# Editing a minibinder against a predicted actinomycete acetyltransferase

Target, a predicted acetyltransferase from Actinomycetes: MIALVLPAHDRRDSWLESVREFAGATLHGYATFGFEADALADSATFDRWLAREVAQRTEGQDGFVPATVFWIVDDAAPERVLGSIHLRHELNDWLLADGGHVGYGIRPSARGRGVATAALALVIDEARVMGIDRLLLICDADNPASRATIVAAGGELEDVRGAYERYWIRLT

Starting binder, 70 residues: MTLEERLREVVERFIEPKYVDHVIFLIEIFKKQKPSNEFIADFVKYKAKKYGVSSKDAKKLKEEVLEVLN

The site centered on the target's helical stretch D93, W94, A97 and D98, with Y164 on a strand and loops carrying T26, H28, F33, E36 and D62 to F64. The binder met it mainly through helices 2 and 3. Every structure and binding outcome here was computed, and nothing was measured.

## 1. K18Q + F39Y + F43L

This candidate was predicted to bind far more weakly than the starting design. In binder helix 3, F39 had rested against target F33, D62 and F64, and F43 against target F33 and W94, while K18 had no steady partner. Adding a hydroxyl to one ring and removing the other may have disrupted this aromatic cluster, but no reliable pose emerged.

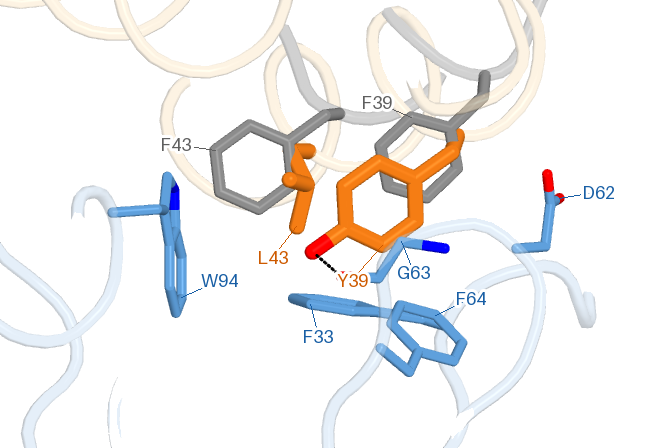
Binder F39Y + F43L near target F33, D62, F64 and W94, with old side chains gray, new ones orange and target residues blue. Only one of the repeated predictions is pictured each time, with dashes for its possible hydrogen bonds; the text goes by what most predictions agree on, which may be fewer bonds.

## 2. I29V + F43L + K59R

These edits were computed to be strongly unfavorable. Binder I29 in helix 2 had touched target D93 and W94, whereas K59 in helix 4 made no lasting contact. Shrinking both I29 and F43 plausibly left W94 poorly covered, though the complex was too uncertain to confirm it.

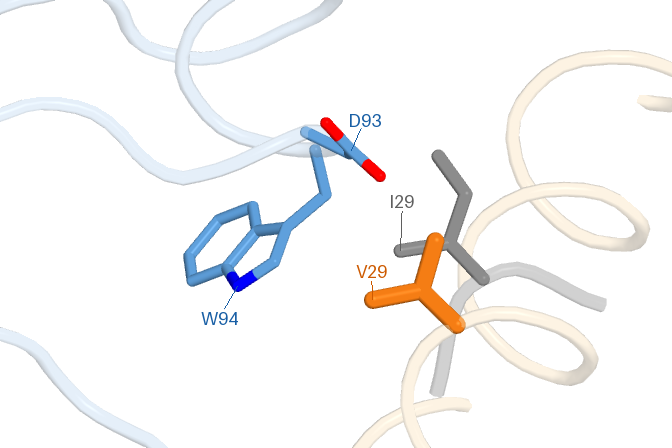
Binder I29V beside target D93 and W94.

## 3. L26I + I29T

The pair underperformed badly in silico, with no dependable placement. Binder L26 had lain against target W94 and D98, one helical turn from I29. Both replacements are beta-branched, which helices tend to disfavor, and threonine adds polarity beside the tryptophan. Either effect could have contributed.

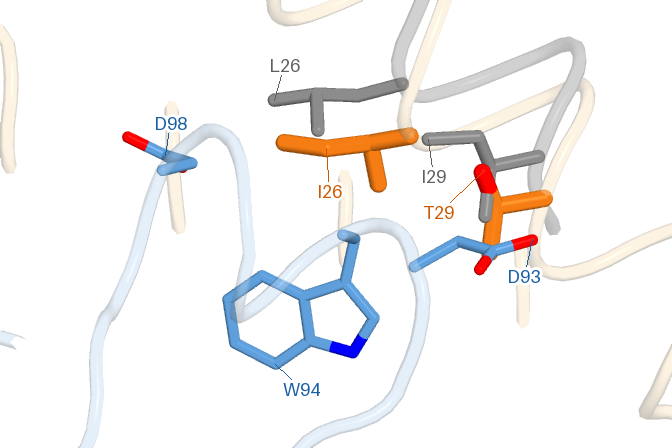
Binder L26I + I29T with target D93, W94 and D98.

## 4. L26Y + I29L + D42M

This set was predicted to weaken binding greatly. It enlarged one binder side chain facing target W94, reshaped another, and replaced the helix 3 aspartate that touched target F33. Tyrosine may have crowded the site, but without a trustworthy pose that remained a guess.

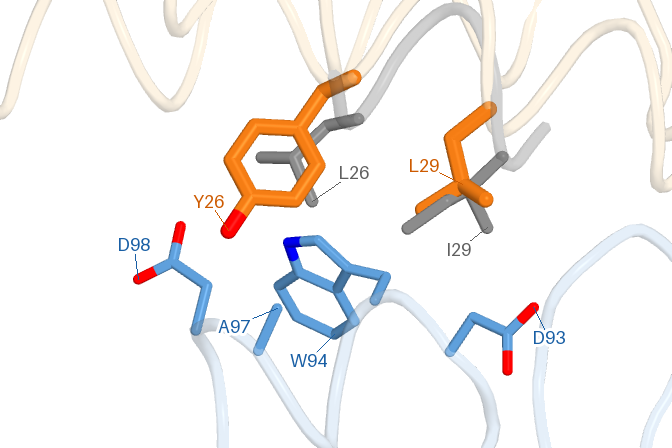
Binder L26Y + I29L near target D93, W94, A97 and D98.

## 5. F39Y + F43Y + K59P

The combination was predicted to be highly damaging, and no convincing complex formed. Both binder phenylalanines against target F33 gained hydroxyls, which are costly to bury without partners. Proline could also have distorted binder helix 4, so the rings were not the only suspects.

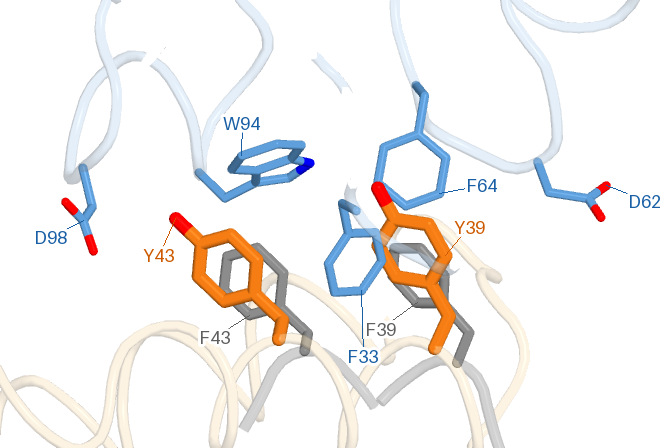
Binder F39Y + F43Y among target F33, D62, F64, W94 and D98.

## 6. K47F + K50T

Together these were predicted to make binding much weaker. In binder helix 3, K47 had formed a salt bridge with target D98, and K50 had reached target T26 and H28. Phenylalanine cannot pair with that charge and threonine has less reach, although the new contacts could not be modelled reliably.

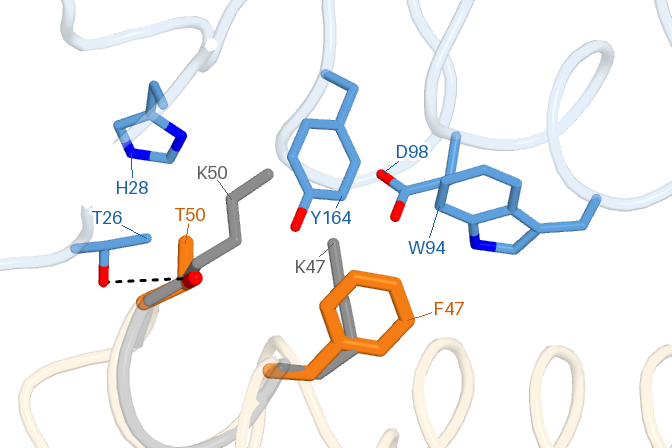
Binder K47F + K50T with target T26, H28, W94, D98 and Y164.

## 7. H22S + E28K + Q33R

This candidate underperformed by a wide margin in silico. Binder H22 had hydrogen-bonded to target D98 and leaned on Y164, a span serine probably could not cover. Binder Q33 had only grazed target G63 and N92 to W94, and binder E28 had no regular contact. The uncertain pose left the cause open.

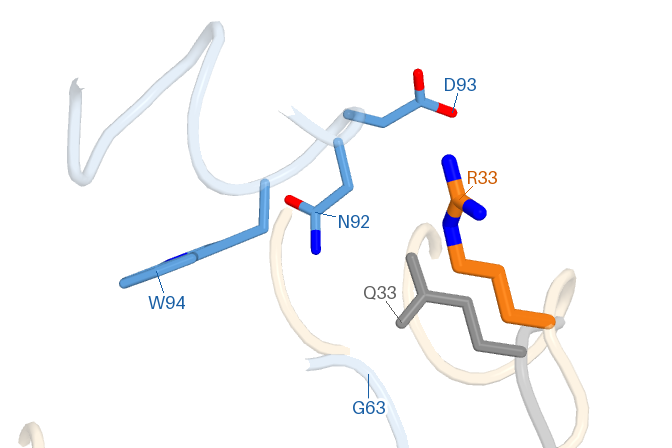
Binder Q33R facing target G63, N92, D93 and W94.

## 8. Y46S + K47R

The two edits were computed to be unfavorable, if less severely than the earlier ones. Serine removed the binder ring lying on target F33, while arginine kept the positive charge that had paired with target D98. Losing the ring seemed the likelier problem, but there was no credible pose to check.

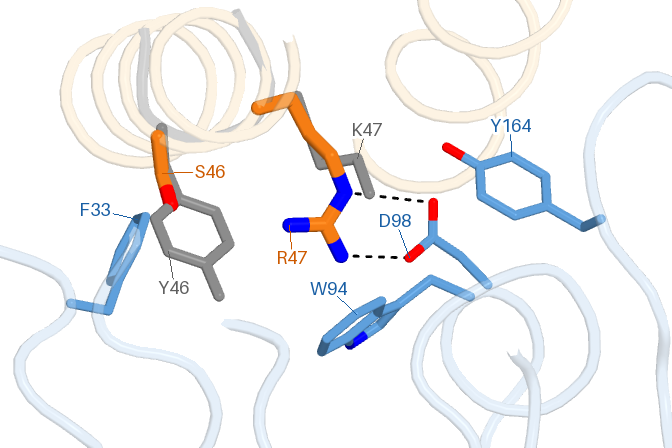
Binder Y46S + K47R near target F33, W94, D98 and Y164.

## 9. Q33M + D42E

This candidate was predicted to bind far more tightly, and it replaced the starting sequence as the working design. Where binder Q33 had merely brushed the surface, M33 settled against target N92, D93 and W94. A flexible, nonpolar side chain plausibly suited the tryptophan better than an amide did.

Binder E42 kept the contact with target F33 and added G34, despite approaching the like charge of target E36. Binder S36 gained hydrogen bonds to target D62, while binder Y19 and Y51 lost packing on target A163 and Y164, respectively. Neither edit was tested alone, so they shared the credit.

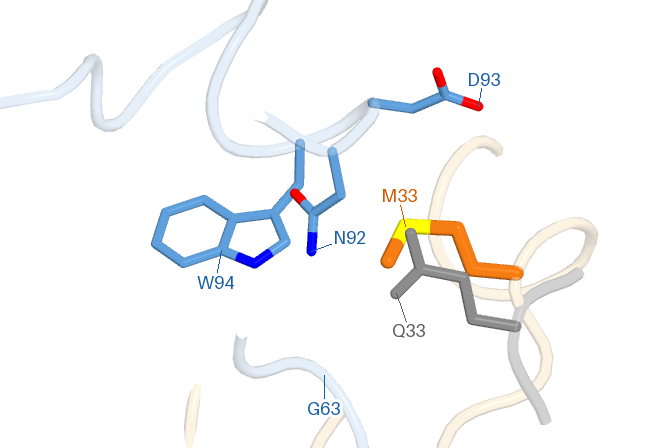
Binder Q33M with target G63, N92, D93 and W94.

## 10. P35V + Y46F + K50E

These edits were predicted to strengthen binding substantially, and all three joined the working design. Binder V35, in the loop between helices 2 and 3, touched target D62 as proline had. Binder F46 stayed on target F33 without the hydroxyl, and E50 contacted target T26 and H28, where lysine had by then reached only H28.

Farther away, binder K18 gained a salt bridge to target D142, and binder Y19 hydrogen-bonded to target D140 and returned to A163. The local changes were modest, so a better overall seating may have contributed.

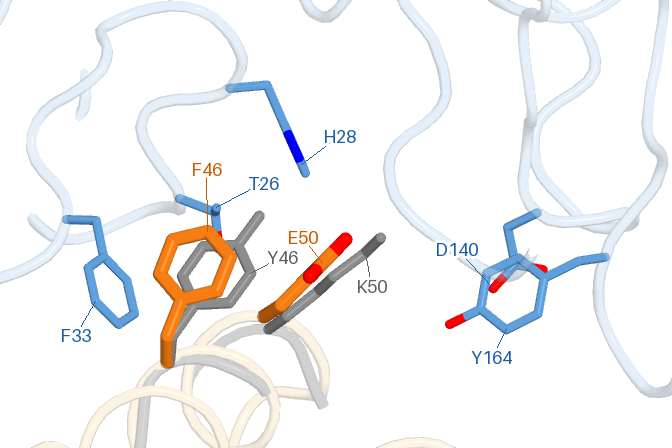
Binder Y46F + K50E with target T26, H28, F33, D140 and Y164.

## 11. F30T + F46R

The pair was predicted to be very damaging relative to the working design. In helix 2, binder F30 had pressed on target W94, which threonine hardly reached. Binder R46 still lay on target F33 and added hydrogen bonds to the target backbone at T32 and F35, but the binder's loop lost some contact with target D62. The new bonds may not have repaid the cost of putting a charge against an aromatic patch.

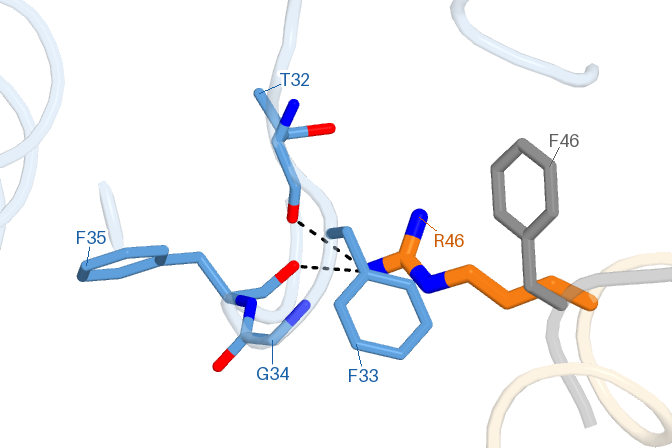
Binder F46R beside target T32, F33, G34 and F35.

## 12. F30T + V35L

This combination was predicted to be tolerated, scoring about level with the working design, which was kept. Binder T30 again made little contact with target W94, while L35 extended from target D62 to G63 and binder S36 lost its hydrogen bonds to D62. Because F30T was tolerated here, F46R became the likelier cause of the previous loss, unless leucine was compensating.

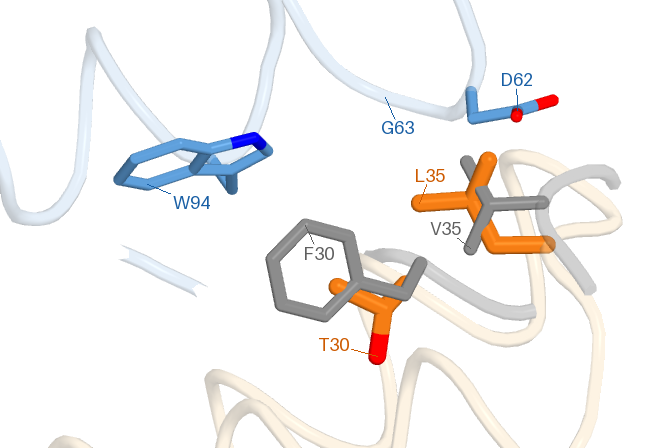
Binder F30T + V35L with target D62, G63 and W94.

## 13. L26A + V35I

The candidate was predicted to bind more weakly. Binder A26 gave up leucine's packing on target D98 and only skimmed W94, and binder K18 and Y19 lost contacts with target D142, D140 and A163. Binder I35 touched target D62 and G63, much as the tolerated leucine had, which suggested that the gap left by alanine mattered more.

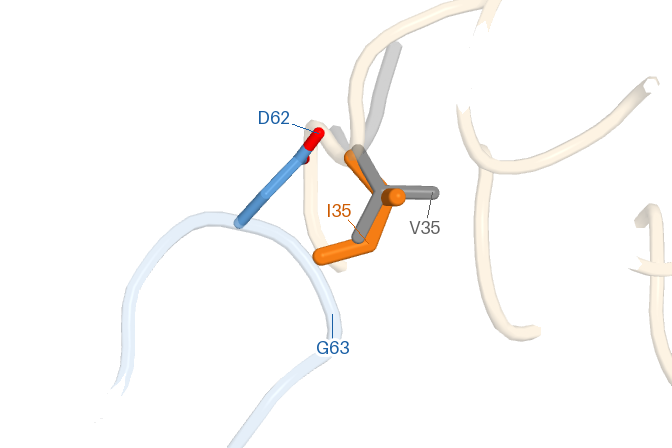
Binder V35I against target D62 and G63.

## 14. F25R + K45Y + E50H

This trio underperformed the working design in silico. Binder F25 had only lightly touched target A97, and R25 brought a positive charge close to target R161. Binder Y45 traded a salt bridge with target E36 for a hydrogen bond and packing, while H50 kept its neighbors and hydrogen-bonded to target T26. Repulsion between the arginines was one plausible cause.

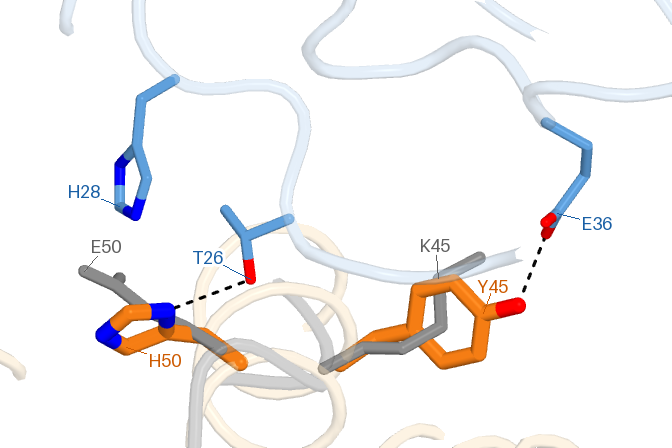
Binder K45Y + E50H near target T26, H28 and E36.

## 15. V35N + Y51E

These substitutions were computed to be unfavorable. Binder N35 exchanged packing on target D62 for a hydrogen bond to its backbone, and binder S36 let go of that residue. Binder E51 preserved the hydrogen bond to target Y164, but binder E50 now sat near target D98. More negative charge beside that aspartate, or poorer loop packing, could have explained the decline.

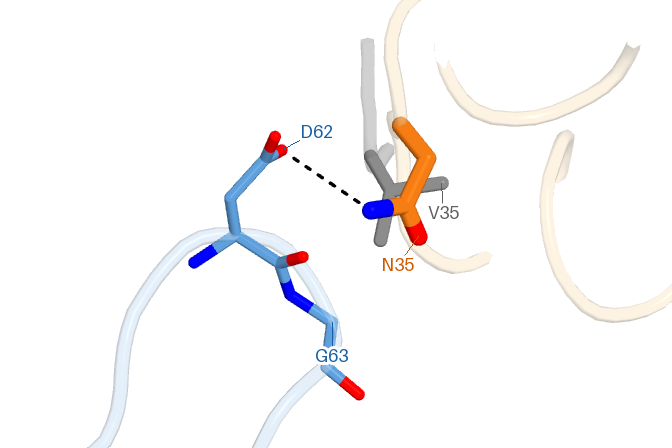
Binder V35N next to target D62 and G63.

## 16. Y19L + V35F + F39M

The three edits were predicted to weaken binding sharply. Binder L19 lost the hydrogen bond to target D140 and the packing on Y164, scarcely reaching A163. Binder F39 had spanned target F33, D62, G63 and F64, but M39 retained only F64, and binder F35 touched G63 instead of D62. Contact thinned at both ends of the interface, so no single edit could be blamed.

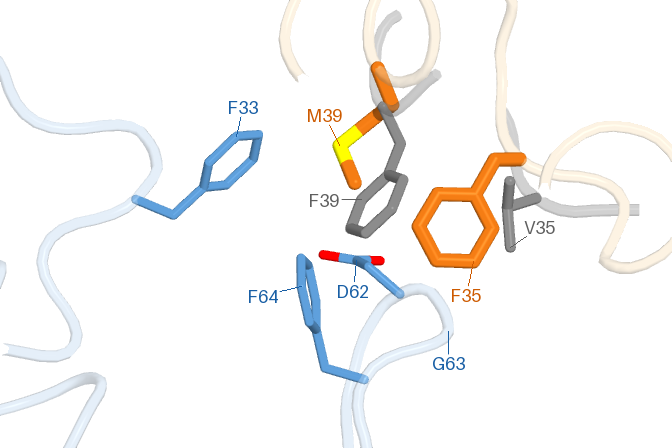
Binder V35F + F39M with target F33, D62, G63 and F64.

## 17. H22F + K45Y + K49R

Predicted binding was essentially unchanged, and the working design stayed as it was. Binder F22 packed on target D98 and Y164 without histidine's hydrogen bond. Both lysine salt bridges to target E36 disappeared, although binder Y45 hydrogen-bonded to it, and binder K18 and Y19 lost contacts around target D140, D142 and A163.

Those polar links therefore looked replaceable, perhaps offset by new packing such as binder F39 on target W94. The result also made K45Y a less likely culprit in candidate 14.

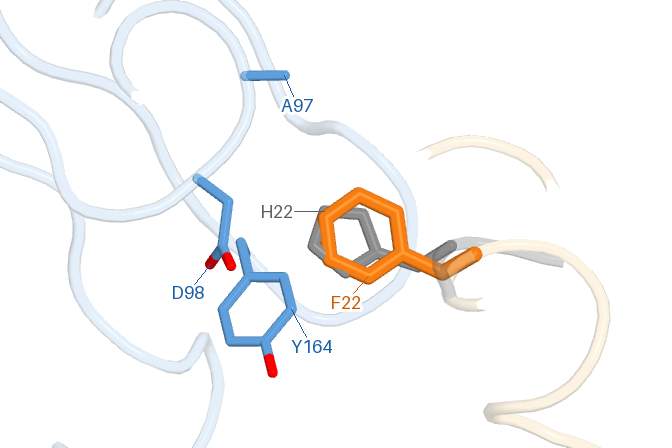
Binder H22F near target A97, D98 and Y164.

## 18. F30R + V35T

This pair was computed to be markedly unfavorable. Binder R30 still lay against target W94, but binder M33 lost its contact there. Binder T35 had no steady partner, and S36 no longer bonded to target D62. Since threonine had been tolerated at binder position 30, arginine's charge or length, or the loosened loop, seemed likelier causes than simply losing the ring.

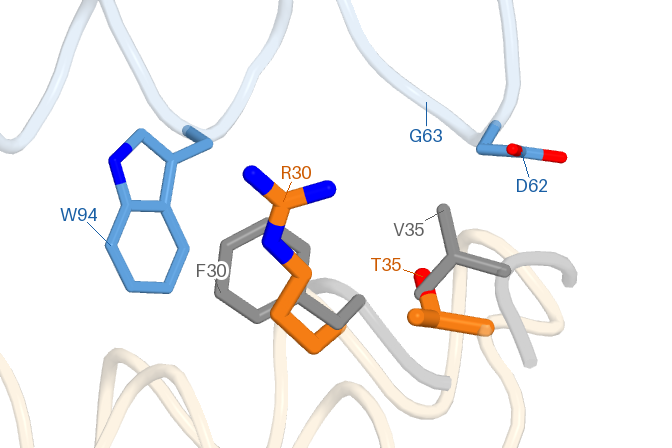
Binder F30R + V35T with target D62, G63 and W94.

## What the predictions favor

The best design was candidate 10, carrying Q33M + P35V + D42E + Y46F + K50E. It had a confidently modelled interface and was predicted to bind far more tightly than the start.

Final binder: MTLEERLREVVERFIEPKYVDHVIFLIEIFKKMKVSNEFIAEFVKFKAKEYGVSSKDAKKLKEEVLEVLN

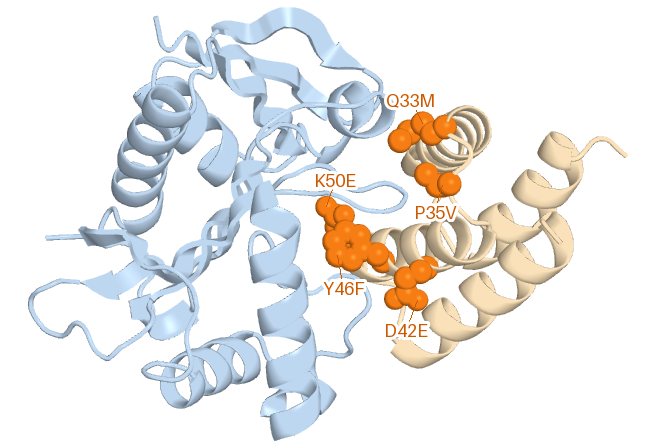
The final complex, with the target pale blue, the binder pale orange and side chains differing from the start as orange spheres.

The predictions favored nonpolar cover for target W94 and F33, supplied by binder L26, I29 and M33 in helix 2 and F39, F43 and F46 in helix 3. Binder position 35 did best with an aliphatic side chain against target D62, and position 30 accepted threonine alongside leucine at 35.

Around that core, the favored design placed binder H22 and K47 at target D98, Y19 and Y51 at target Y164, E42 at target F33 and G34, and E50 at target T26 and H28. A ring at binder position 22 sufficed without the hydrogen bond in one combination, and the salt bridges to target E36 and D142 appeared negotiable.

Since the edits came in groups, the warnings are inferences. The predictions argued against shrinking binder positions 26, 29, 39, 43 or 46, putting arginine at 25, 30 or 46, and making 35 polar. For this target, they favored close nonpolar packing over extra hydrogen bonds gained at its expense.